# A nanobody against a helix-turn-helix protein from Enterobacterales

The surface this nanobody covered was a patch of helices and flanking loops, where nonpolar side chains lay among polar ones. It belonged to a helix-turn-helix domain-containing protein from Enterobacterales. Every structure and every effect on binding described here was computed, and none was measured.

The target sequence: MSTSYDEKLKAIRKAEGLTQAQLSDLTGIGLSTIKNYETKLKDVGLSVIEKVLSVPKLQKYTLWLMTDQTAPESGQVAPASEFFDTDSKRQKSGA

The starting nanobody: QVQLQESGGGLVQAGGSLRLSCAASGTTSIIVMMGWYRQAPGKEREFVATIQLLDIIVYADSVKGRFTISRDNAKNTVYLQMNSLKPEDTAVYYCAVAELSRPGRLYWGQGTQVTVSS

Residues are numbered sequentially along each chain, without an antibody numbering scheme. At the start, the binder's CDR1 lay against target M66 and T67. CDR2 stretched from target L46 to Q76, while CDR3 reached target S2, Y5, L46 and the segment from M66 to Q69. Framework residue F47 rested on target L63 and A71. Each mutant was made from the best design so far and compared with it.

## CDR3 and the flank of CDR2

The first mutant carried G104L, in CDR3, where the glycine had formed a backbone hydrogen bond with the backbone of target M66. The predicted loss was large, and no reliable binding pose emerged. Glycine allows close approaches and unusual backbone angles, so leucine may have crowded or distorted the loop.

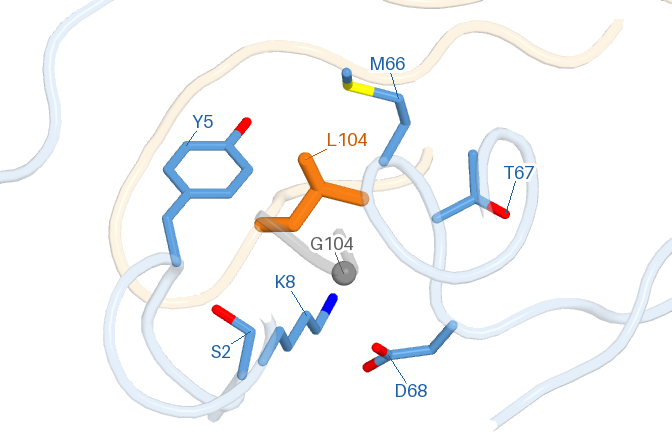
G104L laid onto the earlier pose near target S2, Y5, M66 and T67, with the old side chain gray, the new one orange and target residues blue. Here and below, any dashes link polar atoms that lie close in one sampled model; some don't hold up in repeat predictions, and the text doesn't count them.

The next combined T50Y and Y59M in CDR2 with G104D. Binder T50 had grazed target L63, Y59 had grazed target S74, and G104 had its bond to target M66. This was a poorer predicted binder. The new tyrosine hydrogen-bonded to target T62 and Q76, and the aspartate to target S2, but the bond to M66 disappeared, as did binder Q52's contacts with target T62 and L63. The new bonds may not have repaid that disruption, though no single replacement could be blamed.

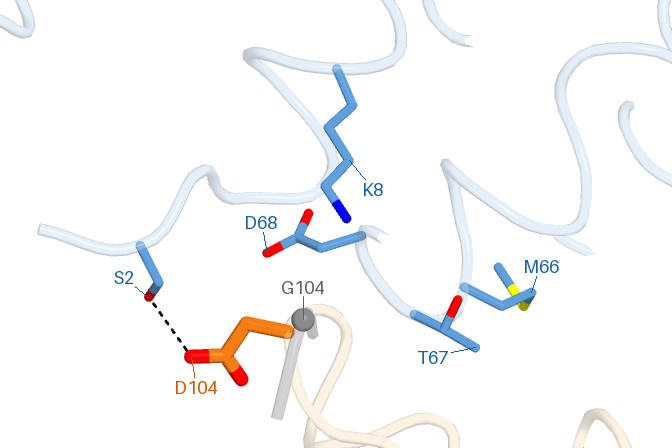
G104D with target S2, K8, M66, T67 and D68.

Y59F removed the hydroxyl from the binder tyrosine that skimmed target S74. Predicted binding was essentially unchanged. The phenylalanine hydrogen-bonded to S74 through its backbone, which needs no particular side chain. The starting design remained the best so far.

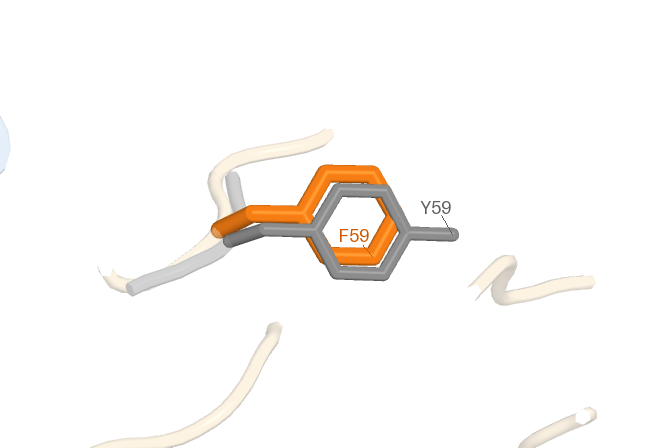
Y59F, with no target residue close enough to be drawn.

## Around target T62, M66 and T67

In CDR1, M33L replaced a methionine that had rested on target T67. The predicted effect was positive, and the replacement was carried forward. Leucine kept that contact, while binder Q52 shifted to hydrogen-bond with target T62 and lie against M66, and binder D61 gained a backbone bond to target S74. Some other contacts were lost. A shorter, less flexible nonpolar side chain may have helped its neighbors settle.

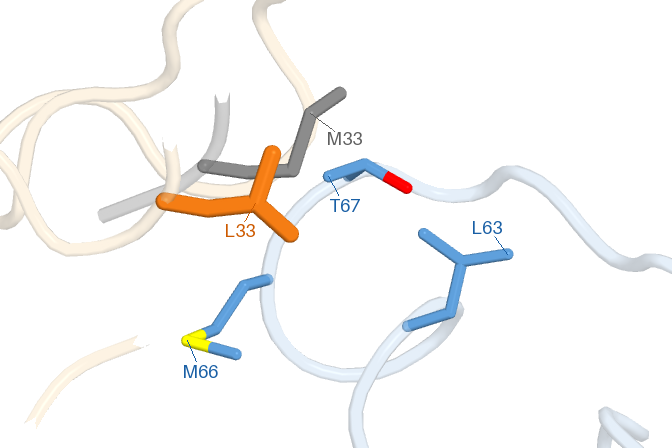
M33L with target L63, M66 and T67.

V58I lengthened a CDR2 valine that had leaned on target Q76. The computed effect was neutral, and valine stayed. Isoleucine met the same residue, so its extra carbon apparently found little to do.

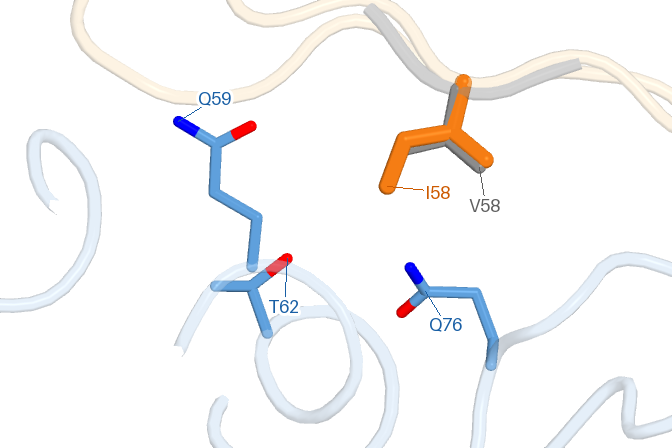
V58I with target Q59, T62 and Q76.

A98L enlarged a CDR3 alanine that had only brushed target M66 and T67. It was computed to be strongly unfavorable, leaving no credible pose. A faint contact does not guarantee spare room, and leucine probably did not fit here.

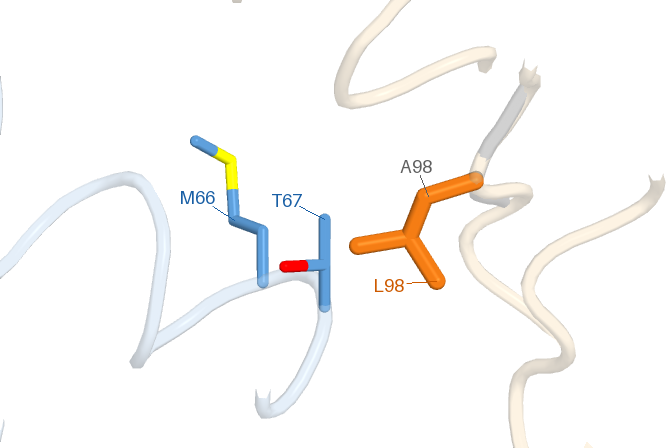
A98L laid onto the earlier pose beside target M66 and T67.

## From target Y5 across the helical face

One mutant brought together L53K in CDR2 with L100I and L106F in CDR3. Binder L53 had touched target L46 and L53. Binder L100 had touched target Y5 and L46, with a backbone bond to Y5, and L106 had covered target T67 and Q69. The result was a large predicted loss. Isoleucine and phenylalanine preserved the old contacts, and isoleucine added target I49. Lysine, however, traded its nonpolar partners for a salt bridge with target E50, and binder Q52 lost its contacts. Putting charge beside a nonpolar patch was a plausible cost, but it was not tested alone.

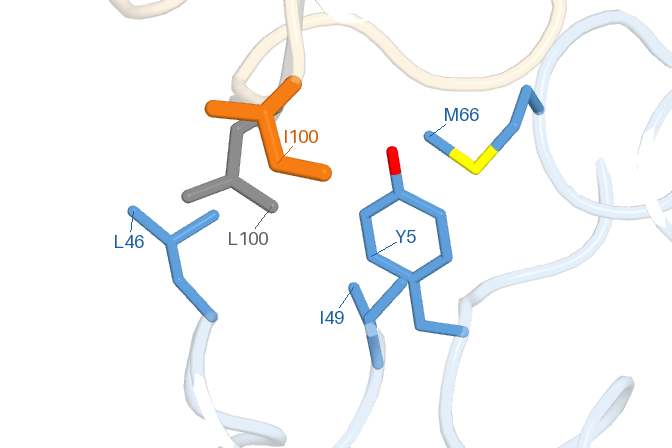
L100I with target Y5, L46, I49 and M66.

Another combined L33M, P103I and L106V. Binder L33 had lain on target T67, P103 had contacted target S2 and Y5, and L106 had spanned target T67 and Q69. It was a much poorer predicted binder. Methionine added target M66, but isoleucine merely skimmed target S2 to S4, and valine no longer reached Q69. The backbone bonds of binder L100 and G104 also vanished, suggesting that CDR3 had loosened.

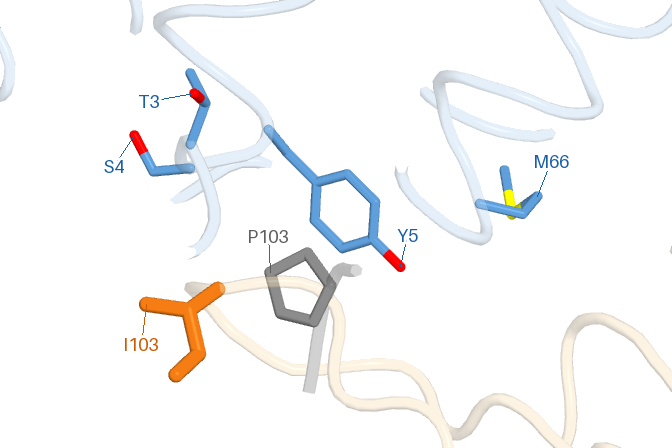
P103I with target T3, S4, Y5 and M66.

L53F, I56Y and L106F introduced aromatic rings. Binder L53 had contacted target L46 and L53, I56 had contacted target L53, and L106 had sat on target T67 and Q69. The predicted effect was strongly negative. The rings reached widely: F53 to target L46, I49, E50 and M66, Y56 to target Q59 and T62, and F106 additionally to target L63. Yet binder L33 left target T67, and Q52 and D61 lost their hydrogen bonds. The added bulk may have displaced the surrounding interface.

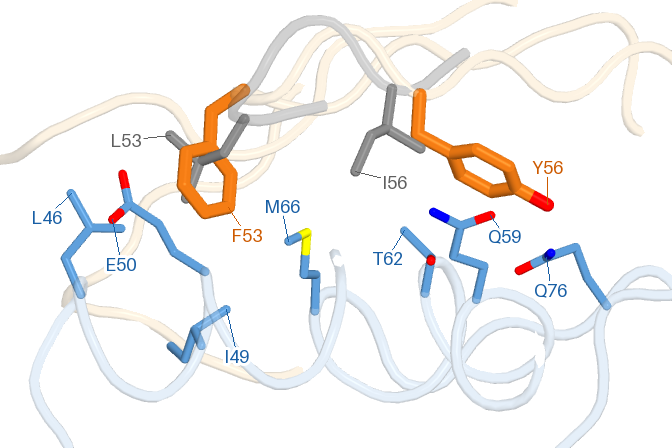
L53F and I56Y with target L46, I49, E50, Q59, T62 and M66.

V58D, A98R and P103L changed binder residues that had, respectively, leaned on target Q76, brushed target M66 and T67, and contacted target S2 and Y5. A large loss was predicted, with no dependable pose. Arginine fit the suspicion that position 98 lacked room, although either of the other replacements could have contributed.

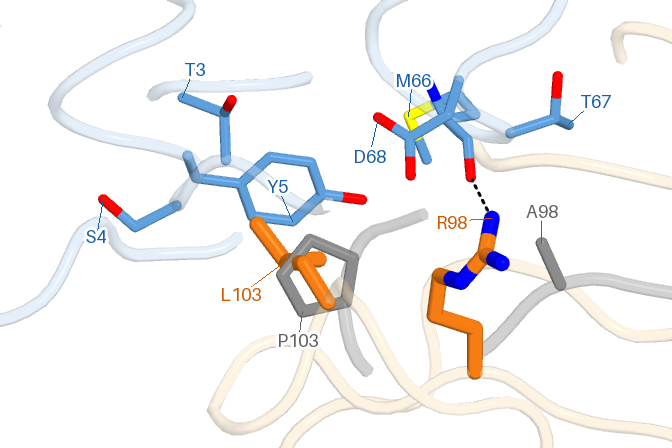
P103L and A98R with target S4, Y5, M66, T67 and D68.

## Beside target S74 and Q69

Y59L exchanged the binder ring near target S74 for a branched side chain. Neither a gain nor a loss was predicted. Leucine touched S74 just as faintly, suggesting that the ring had contributed little.

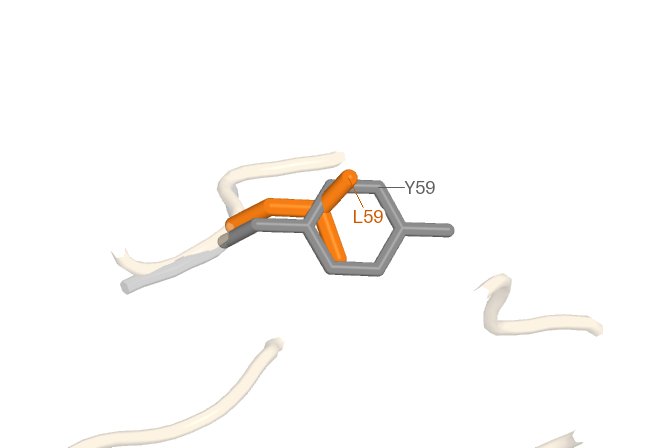
Y59L, with no target residue near enough to appear.

L106W placed tryptophan where the binder's leucine had covered target T67 and Q69. This was computed to be highly unfavorable, and the complex could not be modelled with confidence. The double ring was probably too large for the site.

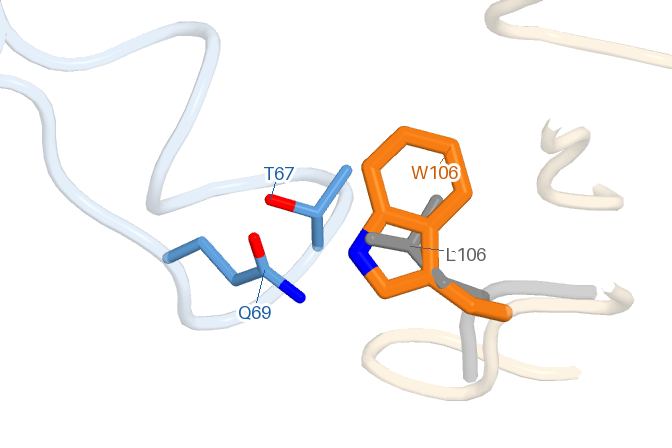
L106W with target T67 and Q69.

I30Y, L54F and G104S altered all three CDRs. Binder I30 had grazed target L46, L54 had rested on target E50, and G104 had bonded to the backbone of target M66. The mutant was a far poorer predicted binder and had no reliable pose. Losing glycine was again a possible cause, but the two new rings prevented a firm assignment.

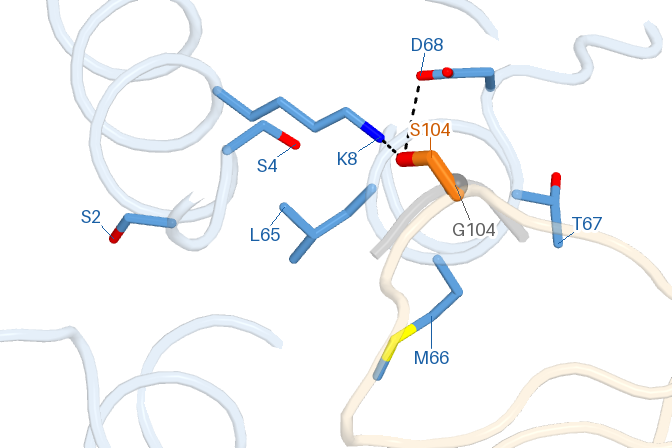
G104S with target S2, K8, L65, M66 and T67.

Y59S put a small polar residue in place of the binder tyrosine at the edge of target S74. The prediction hardly moved. Serine also made only glancing contact, so side-chain size and polarity seemed to matter little there.

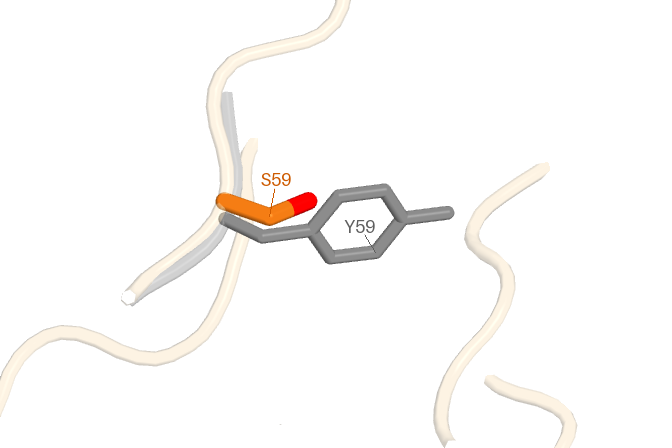
Y59S, with no target residue within drawing range.

L106G removed the binder side chain lying across target T67 and Q69. The predicted loss was severe, and no convincing pose was found. Together with the tryptophan result, this suggested a site that needed filling, but only with a side chain of moderate size. The M33L mutant was still the best design so far.

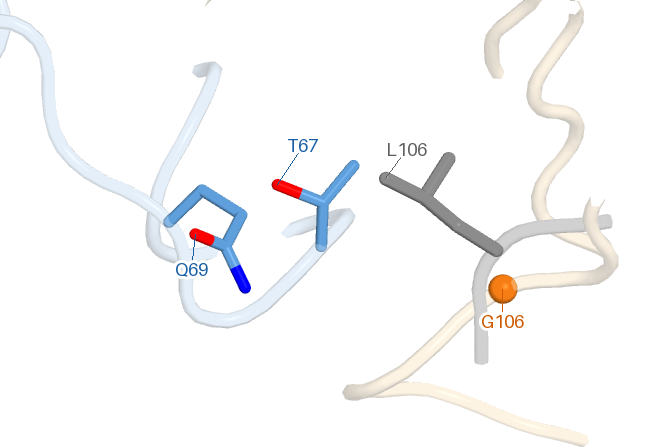
L106G with target T67 and Q69.

## Between target Y5 and M66

L100F changed the CDR3 leucine that had touched target Y5 and L46 and bonded to Y5 through its backbone. It brought a predicted gain and was carried forward. Phenylalanine retained those interactions and extended to target G45 and I49, although binder I56 lost touch with target L53. The broad ring probably covered this nonpolar patch more fully.

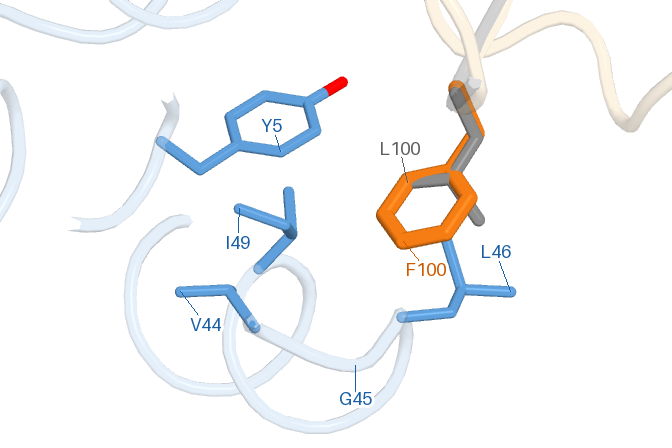
L100F with target Y5, V44, G45, L46 and I49.

L33Q put an amide in place of the CDR1 leucine on target T67. The predicted effect was negative. Glutamine still touched T67, and CDR2 gained some contacts, but binder F100 lost target I49 and F47 lost target S74. A polar group may have been costly to bury where leucine and methionine had both served.

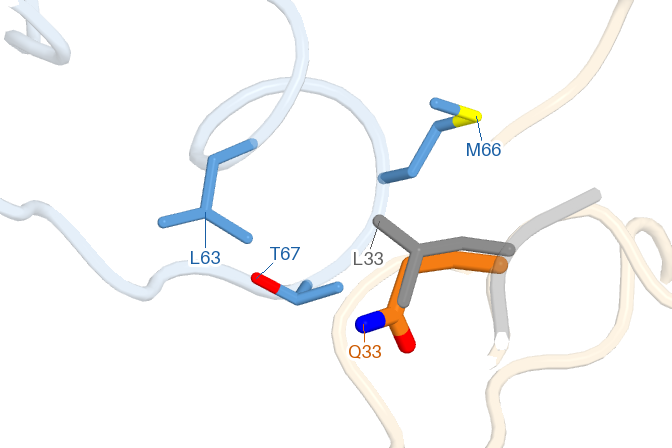
L33Q with target L63, M66 and T67.

Q52A, V58I and P103V were made together. Binder Q52 had hydrogen-bonded to target T62 and lain against M66, V58 had touched target Q76, and P103 had rested on target Y5. The combination was computed to be favorable and became the best design so far. Alanine barely reached T62, but isoleucine now contacted it alongside Q76. Valine lay on target S4 and Y5, with a backbone bond to S2. Binder L33 gained target M66, and binder L54 gained target L53 and S54, while binder F100 lost target I49 and the backbone bonds of D61 and G104 disappeared. Trimming glutamine may have let nonpolar neighbors close in. V58I alone had been neutral in an earlier design, and the credit could not be divided.

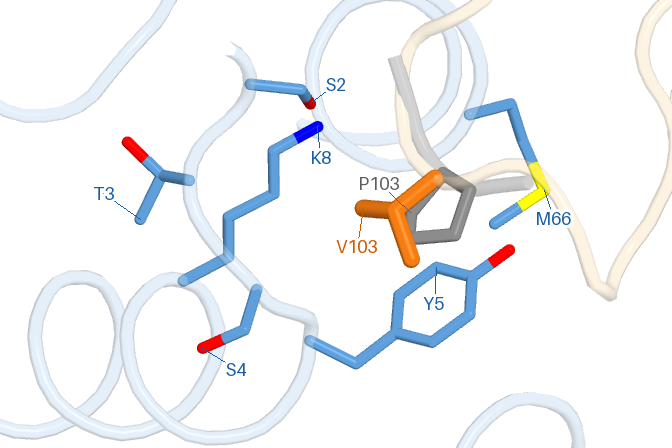
P103V with target S2, S4, Y5 and M66.

## What this surface asked of a binder

That mutant was the overall best, carrying M33L, Q52A, V58I, L100F and P103V. It was a far better predicted binder than the start, with a confidently modelled interface.

Its sequence: QVQLQESGGGLVQAGGSLRLSCAASGTTSIIVLMGWYRQAPGKEREFVATIALLDIIIYADSVKGRFTISRDNAKNTVYLQMNSLKPEDTAVYYCAVAEFSRVGRLYWGQGTQVTVSS

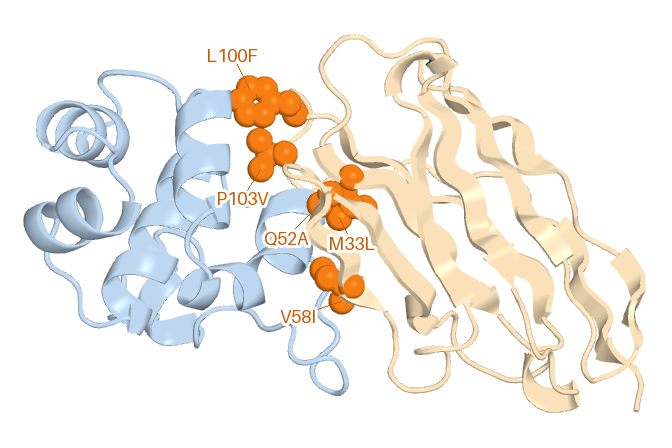
The whole final complex, with the target pale blue, the binder pale orange and side chains that differ from the start as orange spheres.

The predictions favored nonpolar side chains of well-matched size. The clearest cases were leucine at binder 33 on target M66 and T67, phenylalanine at 100 on target Y5, G45 and L46, and leucine at 106 across target T67 and Q69. Aliphatic residues at binder 53, 54, 56 and 58 covered the target from L46 to T62 and out to Q76, supported by binder V32 on target M66 and F47 on target L63 and A71. Alanine at 52 and valine at 103 were favored as part of a combination, while position 59 tolerated varied side chains.

The predictions also favored keeping alanine at binder 98 and glycine at 104, even though the glycine's hydrogen bond proved dispensable. They argued against glutamine at 33, against glycine or tryptophan at 106 and, less certainly, against charge or aromatic bulk at 53. A new hydrogen bond or salt bridge was no assurance of a predicted gain when the packing around it was disturbed.